# Designing a nanobody against the Acinetobacter trp operon repressor

Target, the trp operon repressor from Acinetobacter: MDKTLAHDQLIARLCNIQDPKEMSWLLQQLLTQAEIEDVIDRVRIYTTLANTKSSQRDISKKLQVSITKVTRGAANLHNTEVNAYFSKHFELS

Starting nanobody, numbered sequentially along the chain: QVQLVESGGGLVQAGDSLRLSCAASGLTSSIEIMGWFRQAPGREREFVASILVSVDKTYGTDSVKGRFAISRDNAKNTMYLQMNSLKPEDTAVYYCAADLSSNTSPEYGYWGQGTQVTVSS

Co-folded model of the target and the binder:
Amino acid sequence: MDKTLAHDQLIARLCNIQDPKEMSWLLQQLLTQAEIEDVIDRVRIYTTLANTKSSQRDISKKLQVSITKVTRGAANLHNTEVNAYFSKHFELS
Amino acid sequence: QVQLVESGGGLVQAGDSLRLSCAASGLTSSIEIMGWFRQAPGREREFVASILVSVDKTYGTDSVKGRFAISRDNAKNTMYLQMNSLKPEDTAVYYCAADLSSNTSPEYGYWGQGTQVTVSS
Repeated sequence: MDKTLAHDQLIARLCNIQDPKEMSWLLQQLLTQAEIEDVIDRVRIYTTLANTKSSQRDISKKLQVSITKVTRGAANLHNTEVNAYFSKHFELS
Repeated sequence: QVQLVESGGGLVQAGDSLRLSCAASGLTSSIEIMGWFRQAPGREREFVASILVSVDKTYGTDSVKGRFAISRDNAKNTMYLQMNSLKPEDTAVYYCAADLSSNTSPEYGYWGQGTQVTVSS
């Protein structure tokens, strides 16, 4: 199975999963536990950066994540499309 | 050894409400997740809503968001689906499902027999 076919089938499957139980299970098969935690932390960082004016240092302390991860997230959110996406689809509470 | 029995289905008009019930019996203390699915004629069964039993955290598919609400009663052996603002597109057989694990299987191990909901225009 070549990489293009694997990529296309993965995307098609992800687009058709409605049940969060199945989605969560599939991600647990595809990712290590550490990778899952990193993705969750990235979502928390992006959502906070897109929806507040908090300093990067305050975010690092509040979320209990490294300042390096917050700084990398802030750099990515200089892309206005990324910022808008997380502001629109994710909420802090 | 979990048994699920749905009730509350029926024929209603668009805009009406219905409340579905799912009574669980057997080894119910081990259930971690319960959910509602539906299947219209000629279509695949689709996810509607679920609830994590221990924390009462709920999820619902976008097509029913804001109209349907999943809940459990104080006995914690009965799950409900409150369906408001019903549309003809909601016509389906509704199934209750449960599983002992919320995260070690993509499927539910226990299913009810289904209850018919028909919404006329």

All structures and effects on binding described here are computational predictions, and none is measured.

## The CDR3 loop

Q: Is the interaction with the target likely to be reinforced by S102R/S105F?

A: No, it is likely undermined. In the starting design, the binder's Ser102 grazes target Lys21 and Ser105 makes a backbone hydrogen bond to it. The mutant has no reliable binding pose. Either bulky side chain might crowd the loop, but their effects cannot be separated. The starting sequence remains the working design.

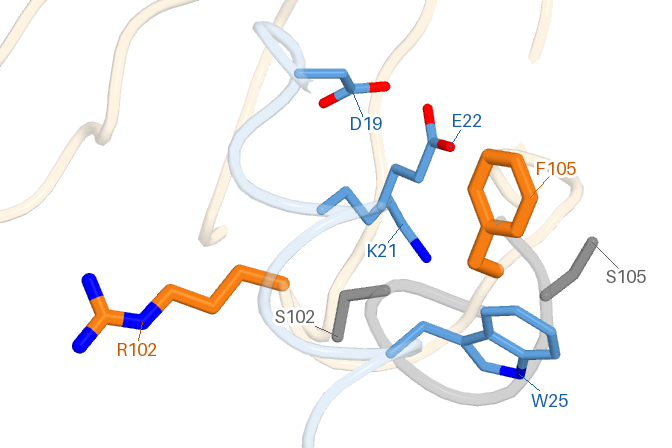
S102R/S105F near target Asp19, Lys21, Glu22 and Trp25, with old side chains gray, new ones orange and target residues blue. Here and below, any dashes link polar atoms that lie close in one sampled model; the description keeps to bonds found in a majority of the models.

Q: We need a binder at least as good as the working design. Does Y108L clear that bar?

A: No, it is predicted to fall far short. The binder's Tyr108 hydrogen-bonds to target Asp19 and lies against both Asp19 and Lys21. Leucine has neither the hydroxyl nor the flat ring, and the complex cannot be placed with confidence.

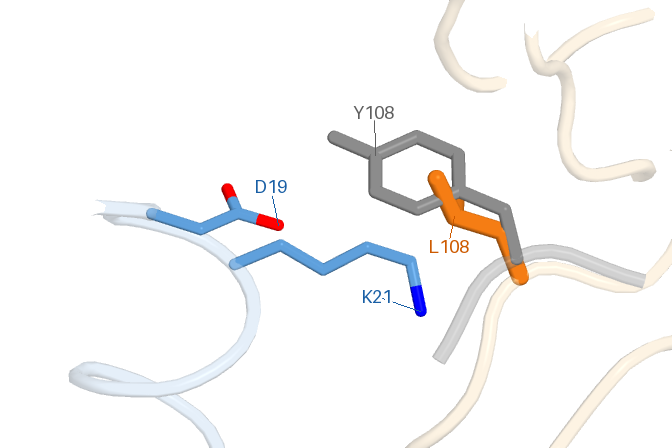
Y108L laid onto the earlier design's pose, with target Asp19 and Lys21.

Q: Would swapping the working design for Y108F improve our hit?

A: No, it is a predicted setback. Phenylalanine still rests against target Lys21 but loses contact with Asp19, and the binder's Pro106 slips off target Glu22. Since only the hydroxyl is removed, its hydrogen bond appears to matter. The milder loss than with leucine suggests that the ring contributes too.

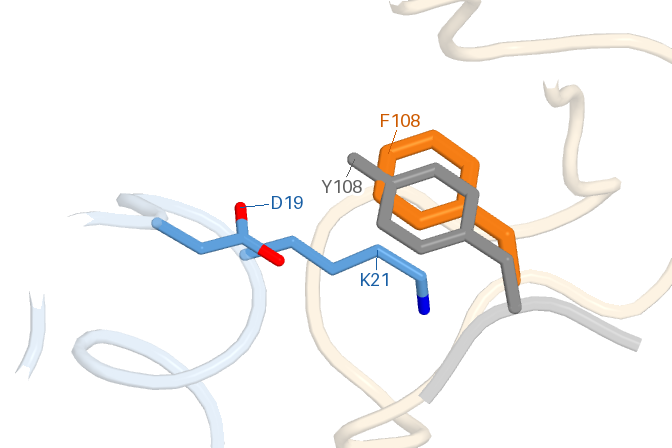
Y108F beside target Asp19 and Lys21.

Q: Should S102T be considered a downgrade from the working design?

A: No, it is computed to be essentially a lateral move. Threonine brushes target Lys21 as lightly as serine does, so the extra methyl group seems to find little to do. Ser102 stays.

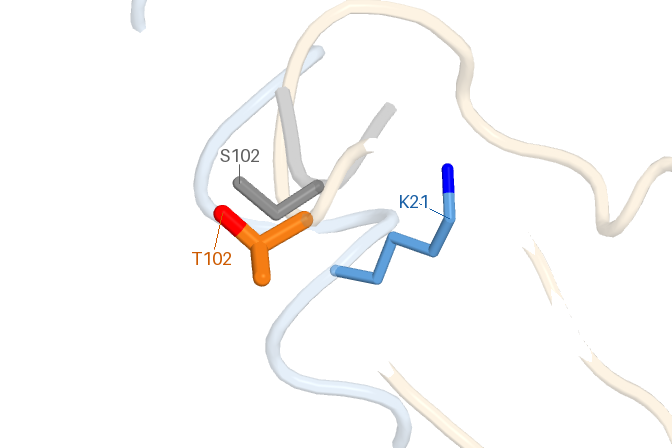
S102T beside target Lys21.

## CDR2 and CDR3

Q: Does S50Y/S105F hurt or help binding?

A: It is predicted to hurt badly. The binder's Ser50, in CDR2, just reaches target Pro20, while Ser105 bonds to Lys21 through the backbone. With both replaced by aromatic residues, no dependable pose emerges. Tyrosine may be too large for the space beside Pro20, although this pair does not isolate it.

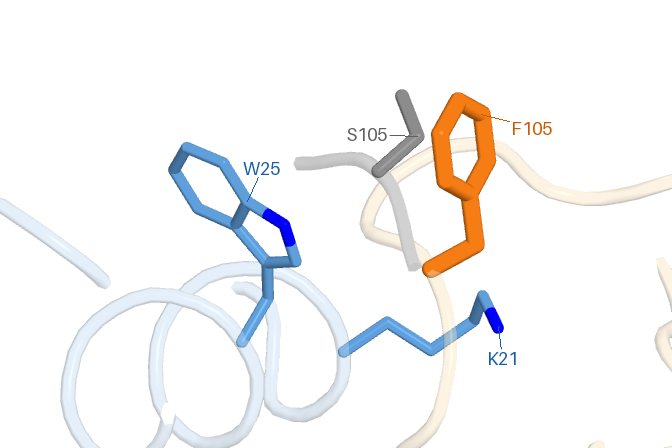
The S105F mutation of this pair, with target Lys21 and Trp25.

Q: Is S105I/P106R likely to reinforce the interaction?

A: No, it is likely left as is. The binder's Ile105 keeps the backbone bond to target Lys21. Arg106 covers target Glu22 and Trp25, as proline does, and adds a salt bridge to Glu22.

Elsewhere, the binder's Asp62 gains a hydrogen bond to target Gln18 and Ile33 shifts from Lys21 to Pro20, while Phe47 loses Pro20 and Asp99 no longer nestles against Lys21. Gains and losses may cancel, and the pair is not kept.

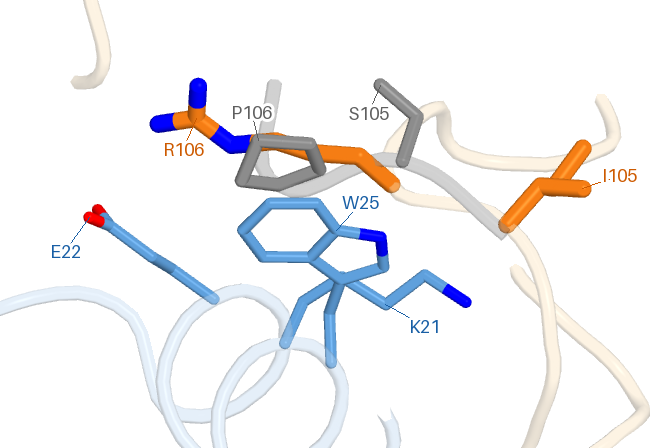
S105I/P106R with target Lys21, Glu22 and Trp25.

Q: Does V55I/S102D measure up to the working design?

A: Yes, it is predicted to match it, without replacing it. Binder position 55, in CDR2, has no lasting target contact with either side chain, and Asp102 gives up serine's faint touch on target Lys21 without forming a salt bridge. The binder's Asp62 gains a hydrogen bond to target Gln18, but Phe47 loses Pro20, Ser101 its backbone bond to Lys21, and Pro106 its contact with Glu22.

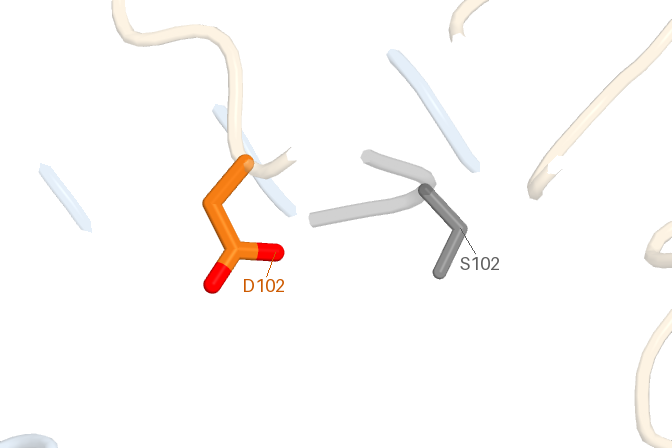
S102D with the old binder laid onto the new pose, and no target residue close enough to draw.

Q: Would switching to T104A/Y108A improve our hit?

A: No, the prediction is a severe setback. The binder's Thr104 only skims target Trp25, whereas Tyr108 engages Asp19 and Lys21. The mutant yields no trustworthy pose. Given the earlier results at 108, losing tyrosine is the likelier cause, though T104A is not tested alone.

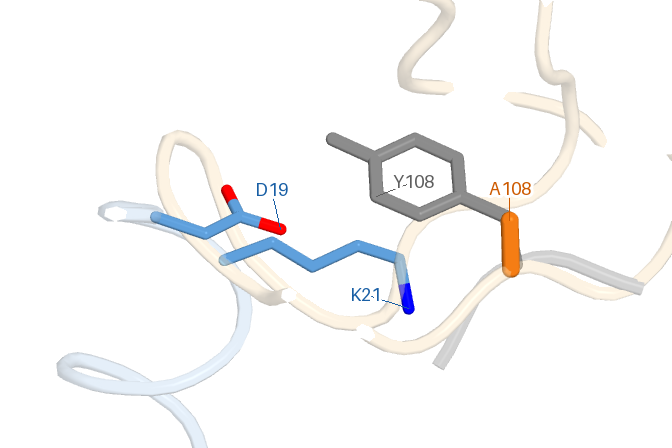
Y108A laid onto the earlier design's pose, with target Asp19 and Lys21.

## The surface facing target Pro20 and Lys21

Q: Should I33S count as a downgrade?

A: Yes, it is a predicted downgrade. The binder's Ile33, in CDR1, leans on target Lys21, which serine hardly reaches. Binder Ser101 also loses its backbone bond to Lys21, and Pro106 loses target Glu22. Lysine has a long hydrocarbon stem beneath its charge, and a nonpolar neighbor probably suits that stem better than a small polar one.

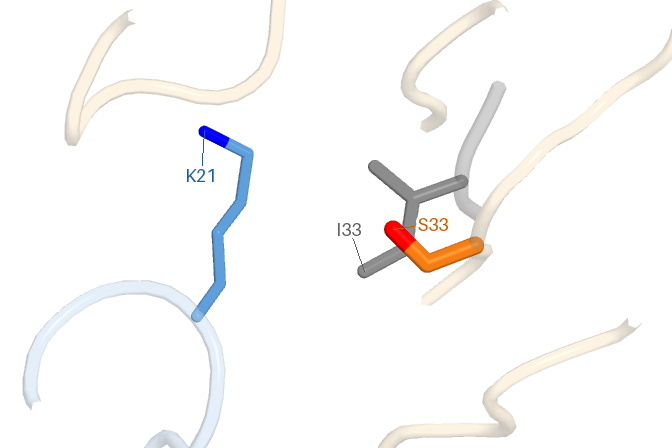
I33S beside target Lys21.

Q: Does Y59V/S105F hurt or help binding?

A: It is expected to hurt. The binder's Val59, in CDR2, still meets target Pro20 as tyrosine does, and Phe105 preserves the backbone bond to Lys21. Binder Ile33 moves from Lys21 to Pro20. With contacts so similar, the cause is unclear, although aromatic rings often stack well against proline.

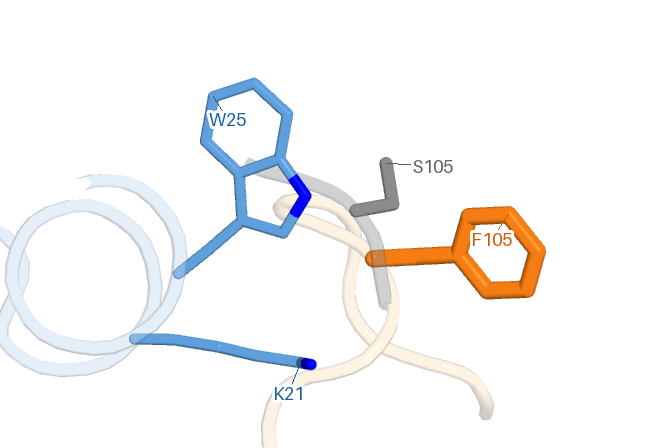
The S105F mutation of this pair, with target Lys21 and Trp25.

Q: Is the interaction likely to be reinforced by S101R/P106L?

A: Yes, it is likely reinforced, and this mutant becomes the working design. The binder's Arg101 gives up serine's backbone bond to target Lys21 and finds no stable partner. Leu106 takes over proline's contacts with Glu22 and Trp25. Binder Asp62 gains a hydrogen bond to target Gln18 and Ile33 trades Lys21 for Pro20, while Phe47 loses Pro20 and Glu107 loses its backbone bond to Lys21.

Leucine may fit the tryptophan better or free the loop's backbone, but the contacts do not explain the gain, and neither mutation can claim it alone.

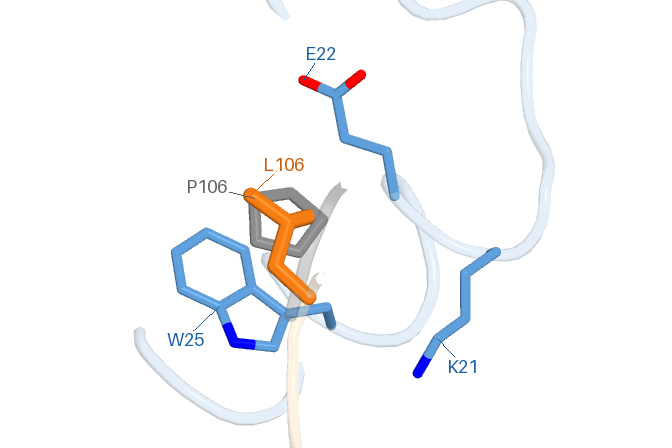
The P106L mutation with target Lys21, Glu22 and Trp25.

Q: Is Y59V on its own at least as good as the new working design?

A: No, it is predicted to fall short. Valine again touches target Pro20, and the binder's Phe47 even regains that residue. Touching Pro20 is apparently not enough: tyrosine's broad ring probably covers it better. Tyr59 stays.

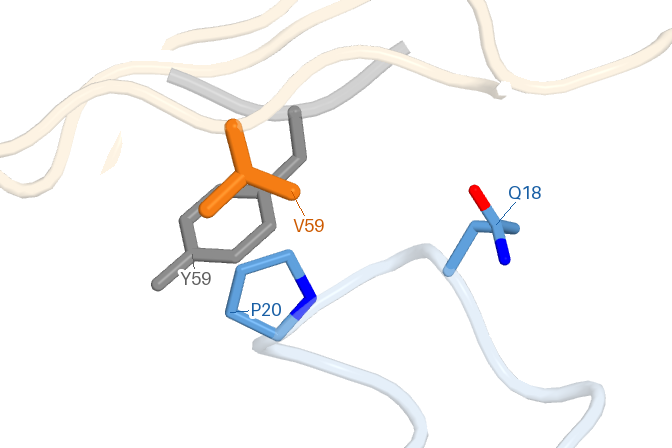
Y59V with target Gln18 and Pro20.

## Across the CDR loops

Q: Would swapping the working design for E32W/S105G improve our hit?

A: Yes, it is a predicted improvement, and both mutations are carried forward. The binder's Glu32, in CDR1, has no persistent target contact, but tryptophan settles against target Lys21 and Ser24. Gly105 retains the backbone bond to Lys21, which needs no side chain.

Nearby, binder Ile33 recovers Lys21, Ser50 hydrogen-bonds to target Asp19, and Leu52 reaches Pro20. The large indole ring plausibly extends the interface, though this pair alone cannot assign the credit.

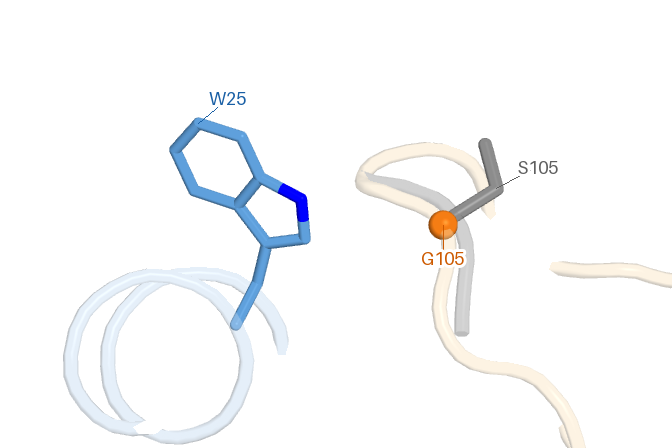
The S105G mutation with target Trp25.

Q: Should S50V/Y108Q be considered a downgrade?

A: Yes, a steep one is predicted. The binder's Ser50 and Tyr108 both hydrogen-bond to target Asp19 in the working design. Valine cannot do so, and glutamine, though polar, lacks the ring that lies against Asp19 and Lys21. No credible pose remains. The result fits the other substitutions at 108, so the cost of Val50 itself is unknown.

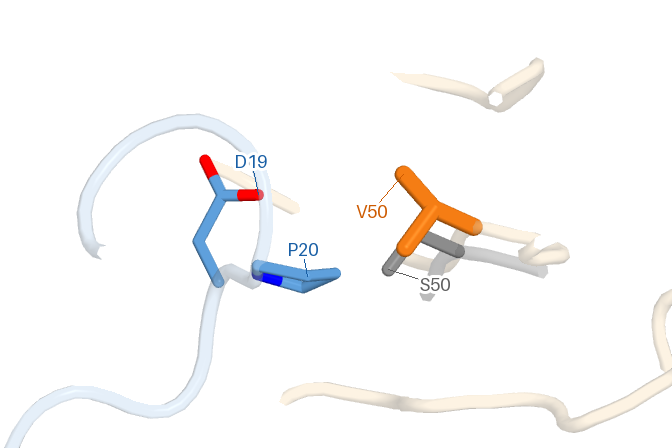
The S50V mutation with target Asp19 and Pro20.

Q: Does S54R hurt or help binding?

A: It is predicted to help, and Arg54 joins the working design. Neither serine nor arginine at this CDR2 position holds a consistent contact with the target, so the contacts leave the gain unexplained. An effect on loop shape or long-range electrostatics is possible.

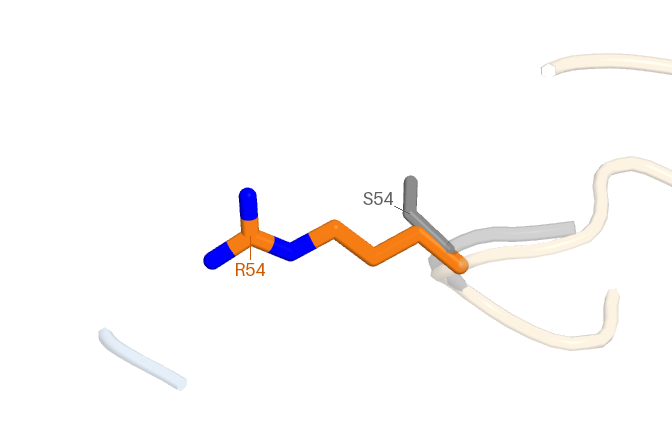
S54R, with no target residue close enough to draw.

Q: Is G105S likely to reinforce the interaction?

A: No, it is likely left as is, and Gly105 stays. The restored serine makes the same backbone bond to target Lys21. This indifference suggests that Trp32 supplies most of the earlier gain from E32W/S105G.

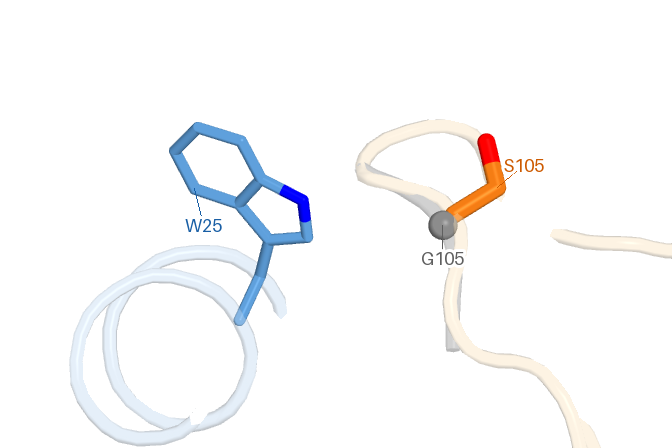
G105S beside target Trp25.

## What this target wants from a binder

The best design carries E32W/S54R/S101R/S105G/P106L. It is predicted to bind far better than the start, with a confidently modelled interface.

Its sequence is: QVQLVESGGGLVQAGDSLRLSCAASGLTSSIWIMGWFRQAPGREREFVASILVRVDKTYGTDSVKGRFAISRDNAKNTMYLQMNSLKPEDTAVYYCAADLRSNTGLEYGYWGQGTQVTVSS

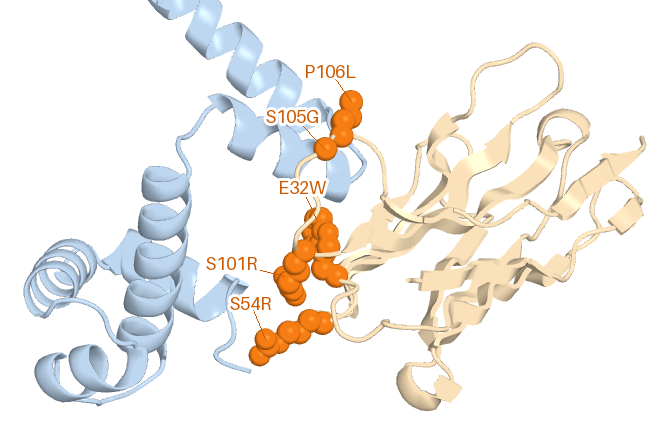
The whole final complex, with the target pale blue, the binder pale orange and side chains that differ from the start as orange spheres.

The predictions favor a binder that surrounds target Gln18 and Asp19, in a loop, and Pro20 and Lys21, in the adjoining helix. Tyrosine at binder position 108 is the clearest requirement, offering a hydroxyl to Asp19 and a ring to Lys21. The binder's small Ser50 also bonds to Asp19, while framework Phe47 lies against Gln18 and Asp19, and Thr61 and Asp62 hydrogen-bond to Gln18.

Around target Pro20 and Lys21, the models favor aromatic and nonpolar cover from the binder's Trp32, Ile33, Leu52 and Tyr59, with Asp99 pairing with the lysine's charge. Position 105 bonds through its backbone, with glycine or serine serving equally, and Leu106 covers target Glu22 and Trp25. Arg54 is favored for unclear reasons, and Arg101 is supported only together with Leu106.

The predictions argue against replacing Tyr108 or shrinking Ile33 or Tyr59. Every mutant with Phe105 or a larger residue at 50 also fares worse, though always alongside another mutation. An added salt bridge is no guarantee of progress, as the Arg106 mutant gains one to target Glu22 with no predicted net benefit.